User: The target is prefoldin subunit alpha from Halalkalicoccus paucihalophilus.

Target sequence: MSMGGASPELQELSQQLQELDAQQNALEDEVESLQDEQAEITDAVSALDSLETGSTVQVPVGGGAYVRATVDDIDEVIVDVGGGFAAEQKRDDATETLQAKRNTLSERIDEIEAEIDEVSAEIDEVEQRAQQVQQQSQQQAMQQLQQQQNDEQ

Starting minibinder: PKVIIYDLDGEEHELDSDEGLEFYNWLKENFGDDEFAPIFLDILKKFLESGDDDDEIKYQISEYANFFN

Predicted complex (target, then binder):
């Protein structure tokens, strides 16, 4: 890997690529996590649409155990609203809040996807520069070999 | 309109109209970096503006709430 005059620049470009690849993977993992959260919100909205006061549900208590419970009042829904707070809302209001949360996540995903596109463009630029540096090293090596052959005459 | 907050110990704190406005203003100053803060503030603002005397909005504190310290 250590090539004559190109070695320090190629090492910097290789390290840049490693950092950009790590950044891209982290952004992709964040998108996946936000999409999983959106899917949970979608399931919650669907559940609220089908549940009624008096519906029987199974409530997880941990360890794979559930307690059978009855919905006491479908117009008393508890929704996390951030900052360590949860609000009690009527079903239709809770659905609206959950849909707003899902839209906020979609906007964040769009922002992260734009960042992923920017990182991909930087990766392409660094790869192109690394190719140029390698070609210059090969040209210099060919010139030195040619001079060596000429000098042996 | 009444704002009811259940703290971490499950104790109920009932806020009158002036205290509800204090809570709203506290949220604006302390909660503004949360990605869902605009949603929460809008819900609370609309309730404080349009709730009848008998209407209640209930919140539960799950963590990191300093309003009652």
């Amino acid at each position: 890997m250590s090539m004559g005059g190109a070695s320090p620049e190629l090492q910097e470009l290789s390290q840049q690529l490693q950092e950009l690849d790590a950044q891209q993977n982290a952004l992709e993992d964040e998108v996946e996590s936000l999409q999983d959260e959106q899917a949970e919100i979608t399931d919650a909205v669907s559940a609220l649409d089908s549940l009624e006061t008096g519906s029987t549900v199974q409530v997880p208590v941990g360890g794979g155990a559930y307690v059978r419970a009855t919905v006491d009042d479908i117009d008393e829904v508890i929704v996390d609203v951030g900052g360590g707070f949860a609000a009690e809302q009527k079903r239709d209001d809770a659905t609206e809040t959950l849909q707003a949360k899902r839209n906020t996540l979609s906007e964040r995903i769009d922002e992260i996807e734009a960042e992923i596109d920017e990182v991909s463009a930087e990766i392409d630029e660094v790869e192109q520069r690394a190719q140029q540096v390698q070609q210059q090293s090969q040209q210099q090596a060919m010139q030195q070999l040619q001079q060596q052959q000429n000098d042996e005459q | 309109p009444k704002v009811i907050i259940y703290d971490l110990d499950g104790e109920e704190h009932e806020l009158d109209s002036d205290e509800g406005l204090e809570f709203y203003n506290w949220l604006k100053e302390n909660f503004g970096d949360d990605e869902f803060a605009p949603i929460f503030l809008d819900i609370l603002k609309k309730f404080l503006e349009s709730g009848d005397d008998d209407d209640e909005i209930k919140y539960q504190i799950s963590e990191y709430a300093n309003f009652f310290n």

Reply: All structures and outcomes here are computed predictions, untested by experiment.

User: What does F to H at binder position 40 do?

Reply: F40, in the second helix, rests against target V81 and F85. The replacement is predicted to diminish binding sharply, and the mutant cannot be placed reliably on the target. Histidine is probably too polar for this hydrophobic patch.

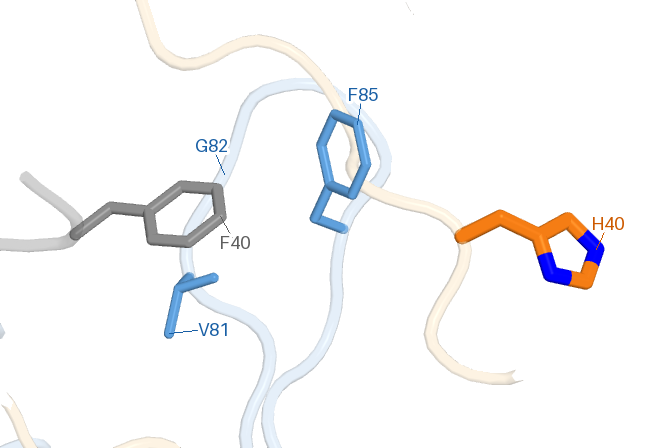
F to H at position 40, overlaid on the earlier pose, with the old side chain gray, the new one orange and target V81, G82 and F85 blue. Each close-up shows one of several predicted models, with close polar atoms joined by dashes; the text follows the consensus of the predictions, so the two can differ.

User: What about F to H at position 36 with F to T at position 40?

Reply: F36, in a loop, touches target K101, T104 and L105, while F40 meets target V81 and F85. This pair is also predicted to diminish binding greatly, leaving no dependable complex. Losing hydrophobic contact is a plausible cause, though the two effects cannot be separated.

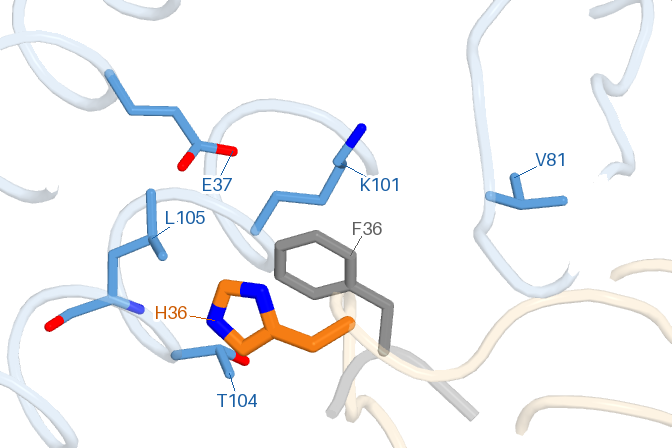
F to H at position 36, overlaid on the earlier pose near target K101, T104 and L105.

User: And K to Y at position 58?

Reply: K58, in the third strand, lies against target E88 and shares a backbone hydrogen bond with it. Tyrosine is predicted to diminish binding, and the binder's placement becomes uncertain. A bulky ring may fit poorly beside the paired strands.

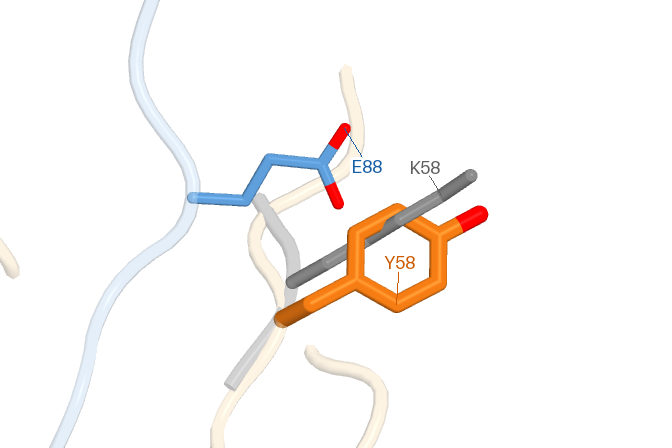
K to Y at position 58, beside target E88.

User: What happens with F to K at position 36?

Reply: Giving up the ring that meets target K101, T104 and L105 is predicted to diminish binding severely. No trustworthy arrangement emerges. Lysine likely sacrifices hydrophobic contact while bringing positive charge near target K101.

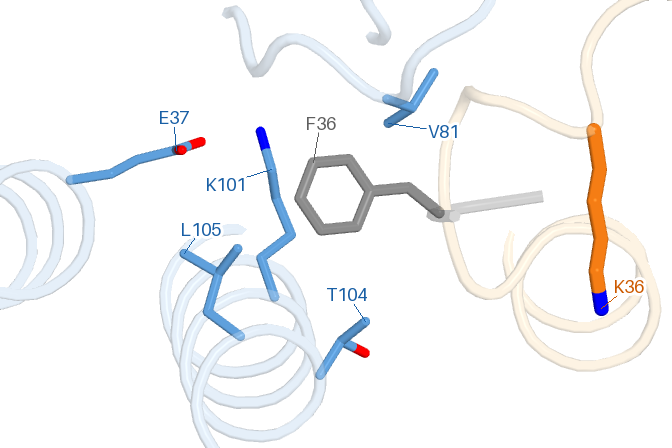
F to K at position 36, overlaid on the earlier pose near target K101, T104 and L105.

User: How does F to V at position 40 fare?

Reply: Valine replaces the ring against target V81 and F85, and is predicted to diminish binding. Its contacts are uncertain, but although hydrophobic, it may be too short to fill the space.

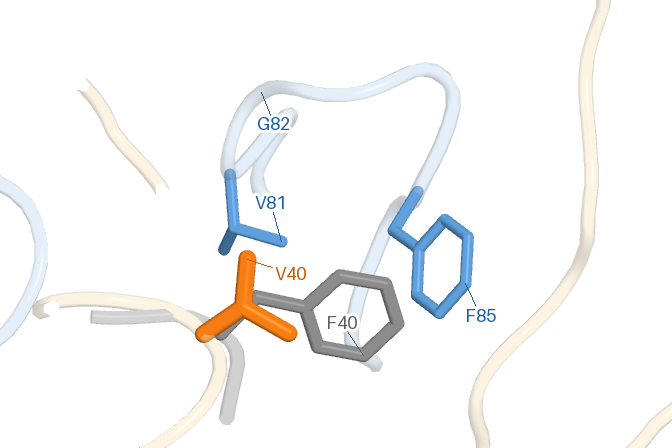
F to V at position 40, with target V81, G82 and F85.

User: Suppose F to Y at position 36 accompanies F to I at position 40?

Reply: The original rings touch the target's helix around L105 and its strands at V81 and F85. Together the replacements are predicted to diminish binding, with no clear docking arrangement. Even conservative changes may upset the fit, but either could be responsible.

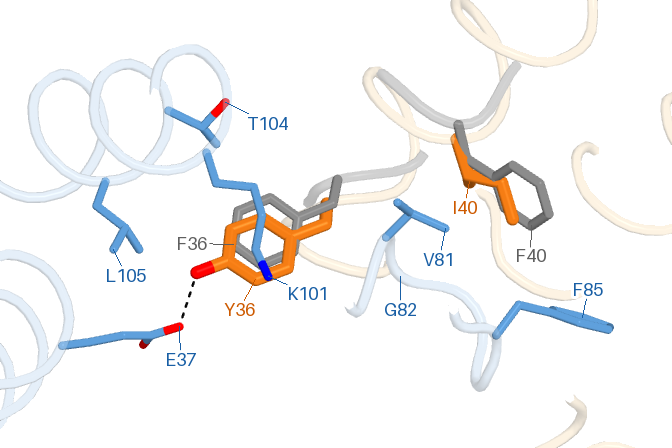
F to Y at position 36 and F to I at position 40, with target V81, F85, K101 and L105.

User: What about D to S at position 34 with I to K at position 43?

Reply: Loop residue D34 touches target G82 and hydrogen bonds to the backbone of target G83. I43, in the second helix, grazes target Q89 and T97. The mutant is predicted to diminish binding greatly and has no reliable placement. A lost hydrogen bond or a poorly accommodated lysine could contribute.

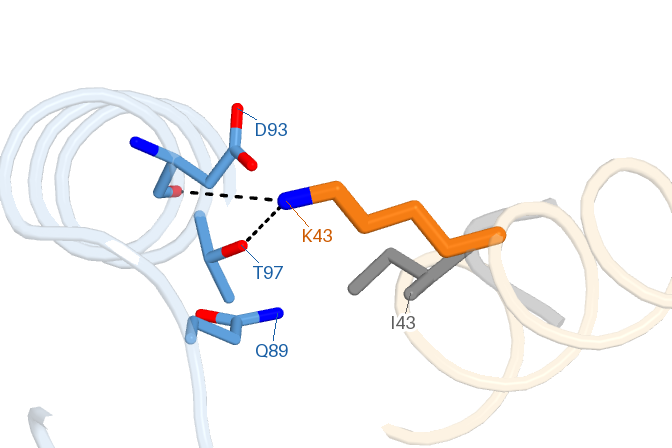
I to K at position 43, with target Q89, D93 and T97.

User: And F to Y at position 23?

Reply: F23, in the first helix, leans on target F85. Tyrosine is predicted to diminish binding, leaving the complex ill defined. Its hydroxyl may lack a partner in these nonpolar surroundings. The starting sequence remains the best design so far.

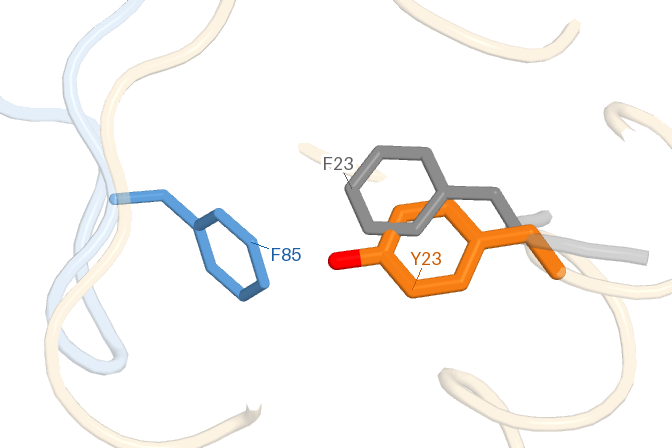
F to Y at position 23, beside target F85.

User: What does Y to D at position 64 do?

Reply: Y64 sits in a loop without lasting target contact. Aspartate is predicted to boost binding, making this the best design so far. D64 has no consistent target partner either, so the contacts do not explain the gain.

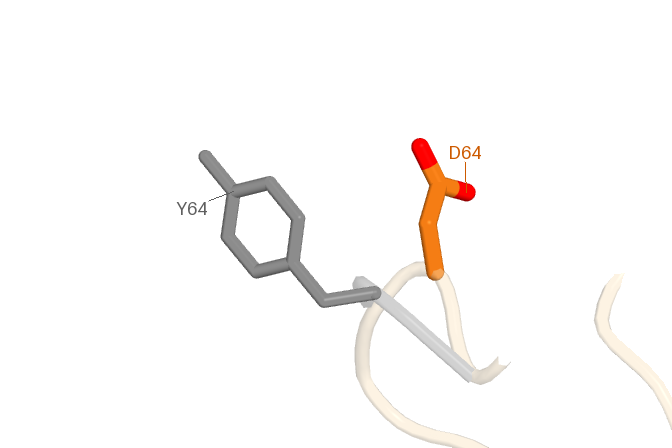
Y to D at position 64, with no target residue near enough to show.

User: How about E to L at position 35?

Reply: Loop residue E35 lies near target E37, another negative charge. The replacement is predicted to boost binding and is kept alongside D64. L35 settles against target T104 and R108, probably relieving repulsion while adding contact with their nonpolar portions.

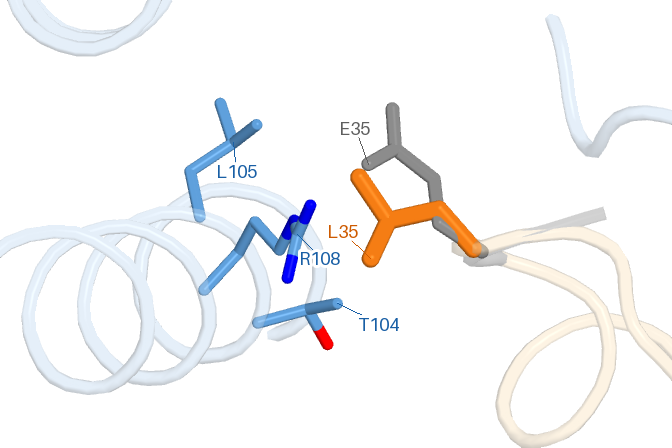
E to L at position 35, with target T104, L105 and R108.

User: What follows from F to E at position 36 with Y to M at position 59?

Reply: F36 meets target K101, T104 and L105, and strand residue Y59 touches target V81 and A87. Against the best design so far, the pair is predicted to diminish binding steeply. E36 now meets target G82 and K101, and M59 meets target F85 and A87. Binder F40 loses target F85, and binder Q60 loses a hydrogen bond to target E88. Charge at a hydrophobic anchor is a likely cause, though methionine may contribute.

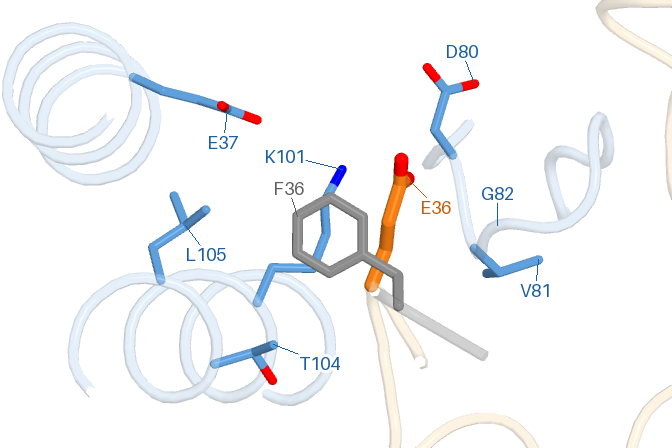
F to E at position 36, with target G82, K101, T104 and L105.

User: And F to W at position 23?

Reply: F23 contacts target F85, and tryptophan is predicted to leave binding about the same, so it is not kept. W23 retains that contact, binder W26 loses it, and binder F31 gains target G82. Tolerance of a larger ring suggests that tyrosine's problem is its hydroxyl.

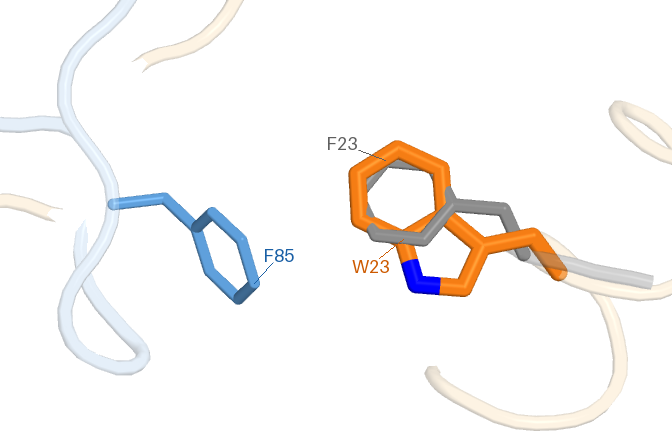
F to W at position 23, beside target F85.

User: What about K to V at position 58?

Reply: K58 touches target E88 and pairs with its backbone. Predicted binding is essentially unchanged, and lysine stays. V58 preserves both interactions. Elsewhere, binder F36 gains target E37, binder F40 gains target V79 and T97, and binder L27 and F40 lose target F85. The positive charge seems dispensable, and compact valine may suit this pairing better than tyrosine.

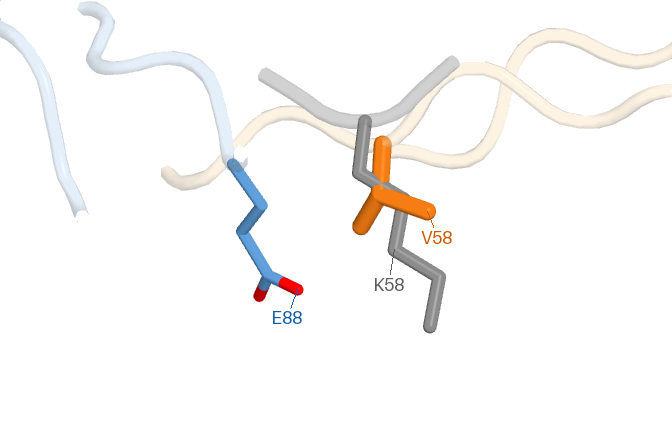
K to V at position 58, beside target E88.

User: How does L to I at position 35 fare with E to Q at position 63?

Reply: L35 touches target T104 and R108, while loop residue E63 rests on target G84 with a backbone hydrogen bond. The pair is predicted to make little difference to binding and is not retained. I35 keeps both partners, whereas Q63 only brushes target G84. Either aliphatic side chain appears workable at position 35.

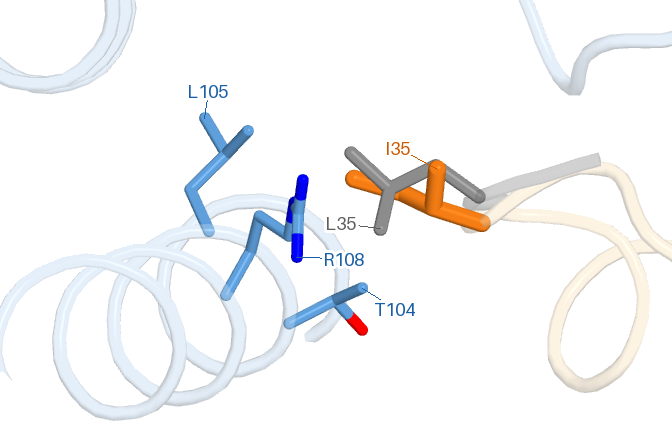
L to I at position 35, with target T104, L105 and R108.

User: What about F to M at position 31 with S to E at position 62?

Reply: Both sit in loops, where F31 touches target G83 and S62 hydrogen bonds to target G84 through both backbone and side chain. This mutant is predicted to boost binding and becomes the best design so far. M31 meets target G82. E62 keeps the backbone bond and adds contact with target A86, despite nearing the like charge of target D80. Improved packing may outweigh that repulsion, but neither replacement can be credited alone.

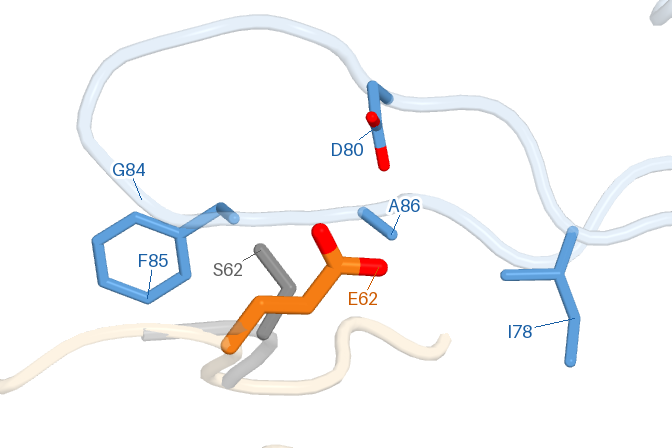
S to E at position 62, with target D80, G84 and A86.

User: In that design, what does F to H at position 40 do?

Reply: F40 still lies against target V81 and F85. Histidine is again predicted to diminish binding sharply, with no credible placement, so phenylalanine stays. The gains elsewhere apparently cannot replace this hydrophobic anchor.

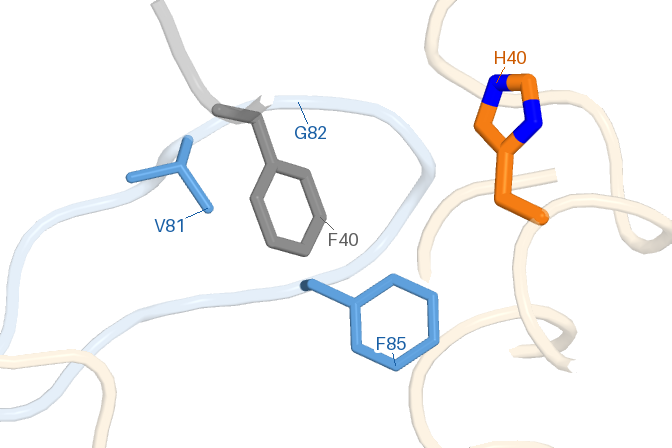
F to H at position 40, overlaid on the earlier pose near target V81, G82 and F85.

User: Which design is best overall, and what does this target want?

Reply: The best combines F to M at position 31, E to L at position 35, S to E at position 62 and Y to D at position 64. Together these are predicted to boost binding greatly over the start, with a confidently modelled interface.

Final minibinder: PKVIIYDLDGEEHELDSDEGLEFYNWLKENMGDDLFAPIFLDILKKFLESGDDDDEIKYQIEEDANFFN

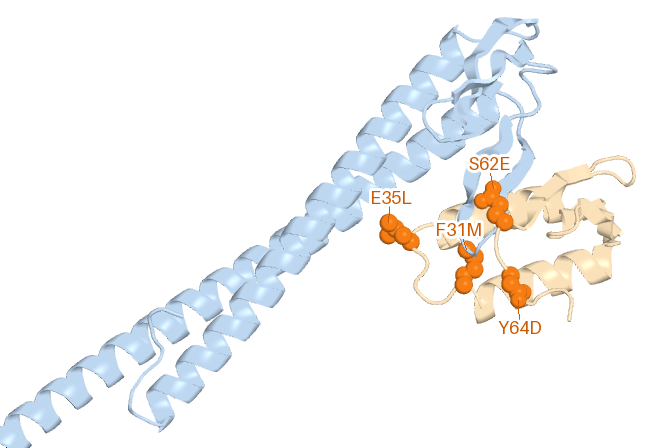
The final complex, with the target pale blue, the binder pale orange and the changed side chains as orange spheres.

The predictions favor phenylalanine at binder position 36, against target K101, T104 and L105, and at position 40, against target V81 and F85. Binder F23, W26, L27, I61 and A65 also surround target F85, with tryptophan tolerated at position 23. An aliphatic residue at position 35 suits target T104 and R108.

They also favor backbone pairing from binder positions 58, 60, 62 and 63 to target E88, A86 and G84, with lysine or valine at 58. Binder M31 and E62 are favored as a pair, and D64 for reasons the contacts leave open.

In the binder, the predictions argue against charge at position 36, polar or small side chains at 40, glutamate at 35, and tyrosine at 23 or 58.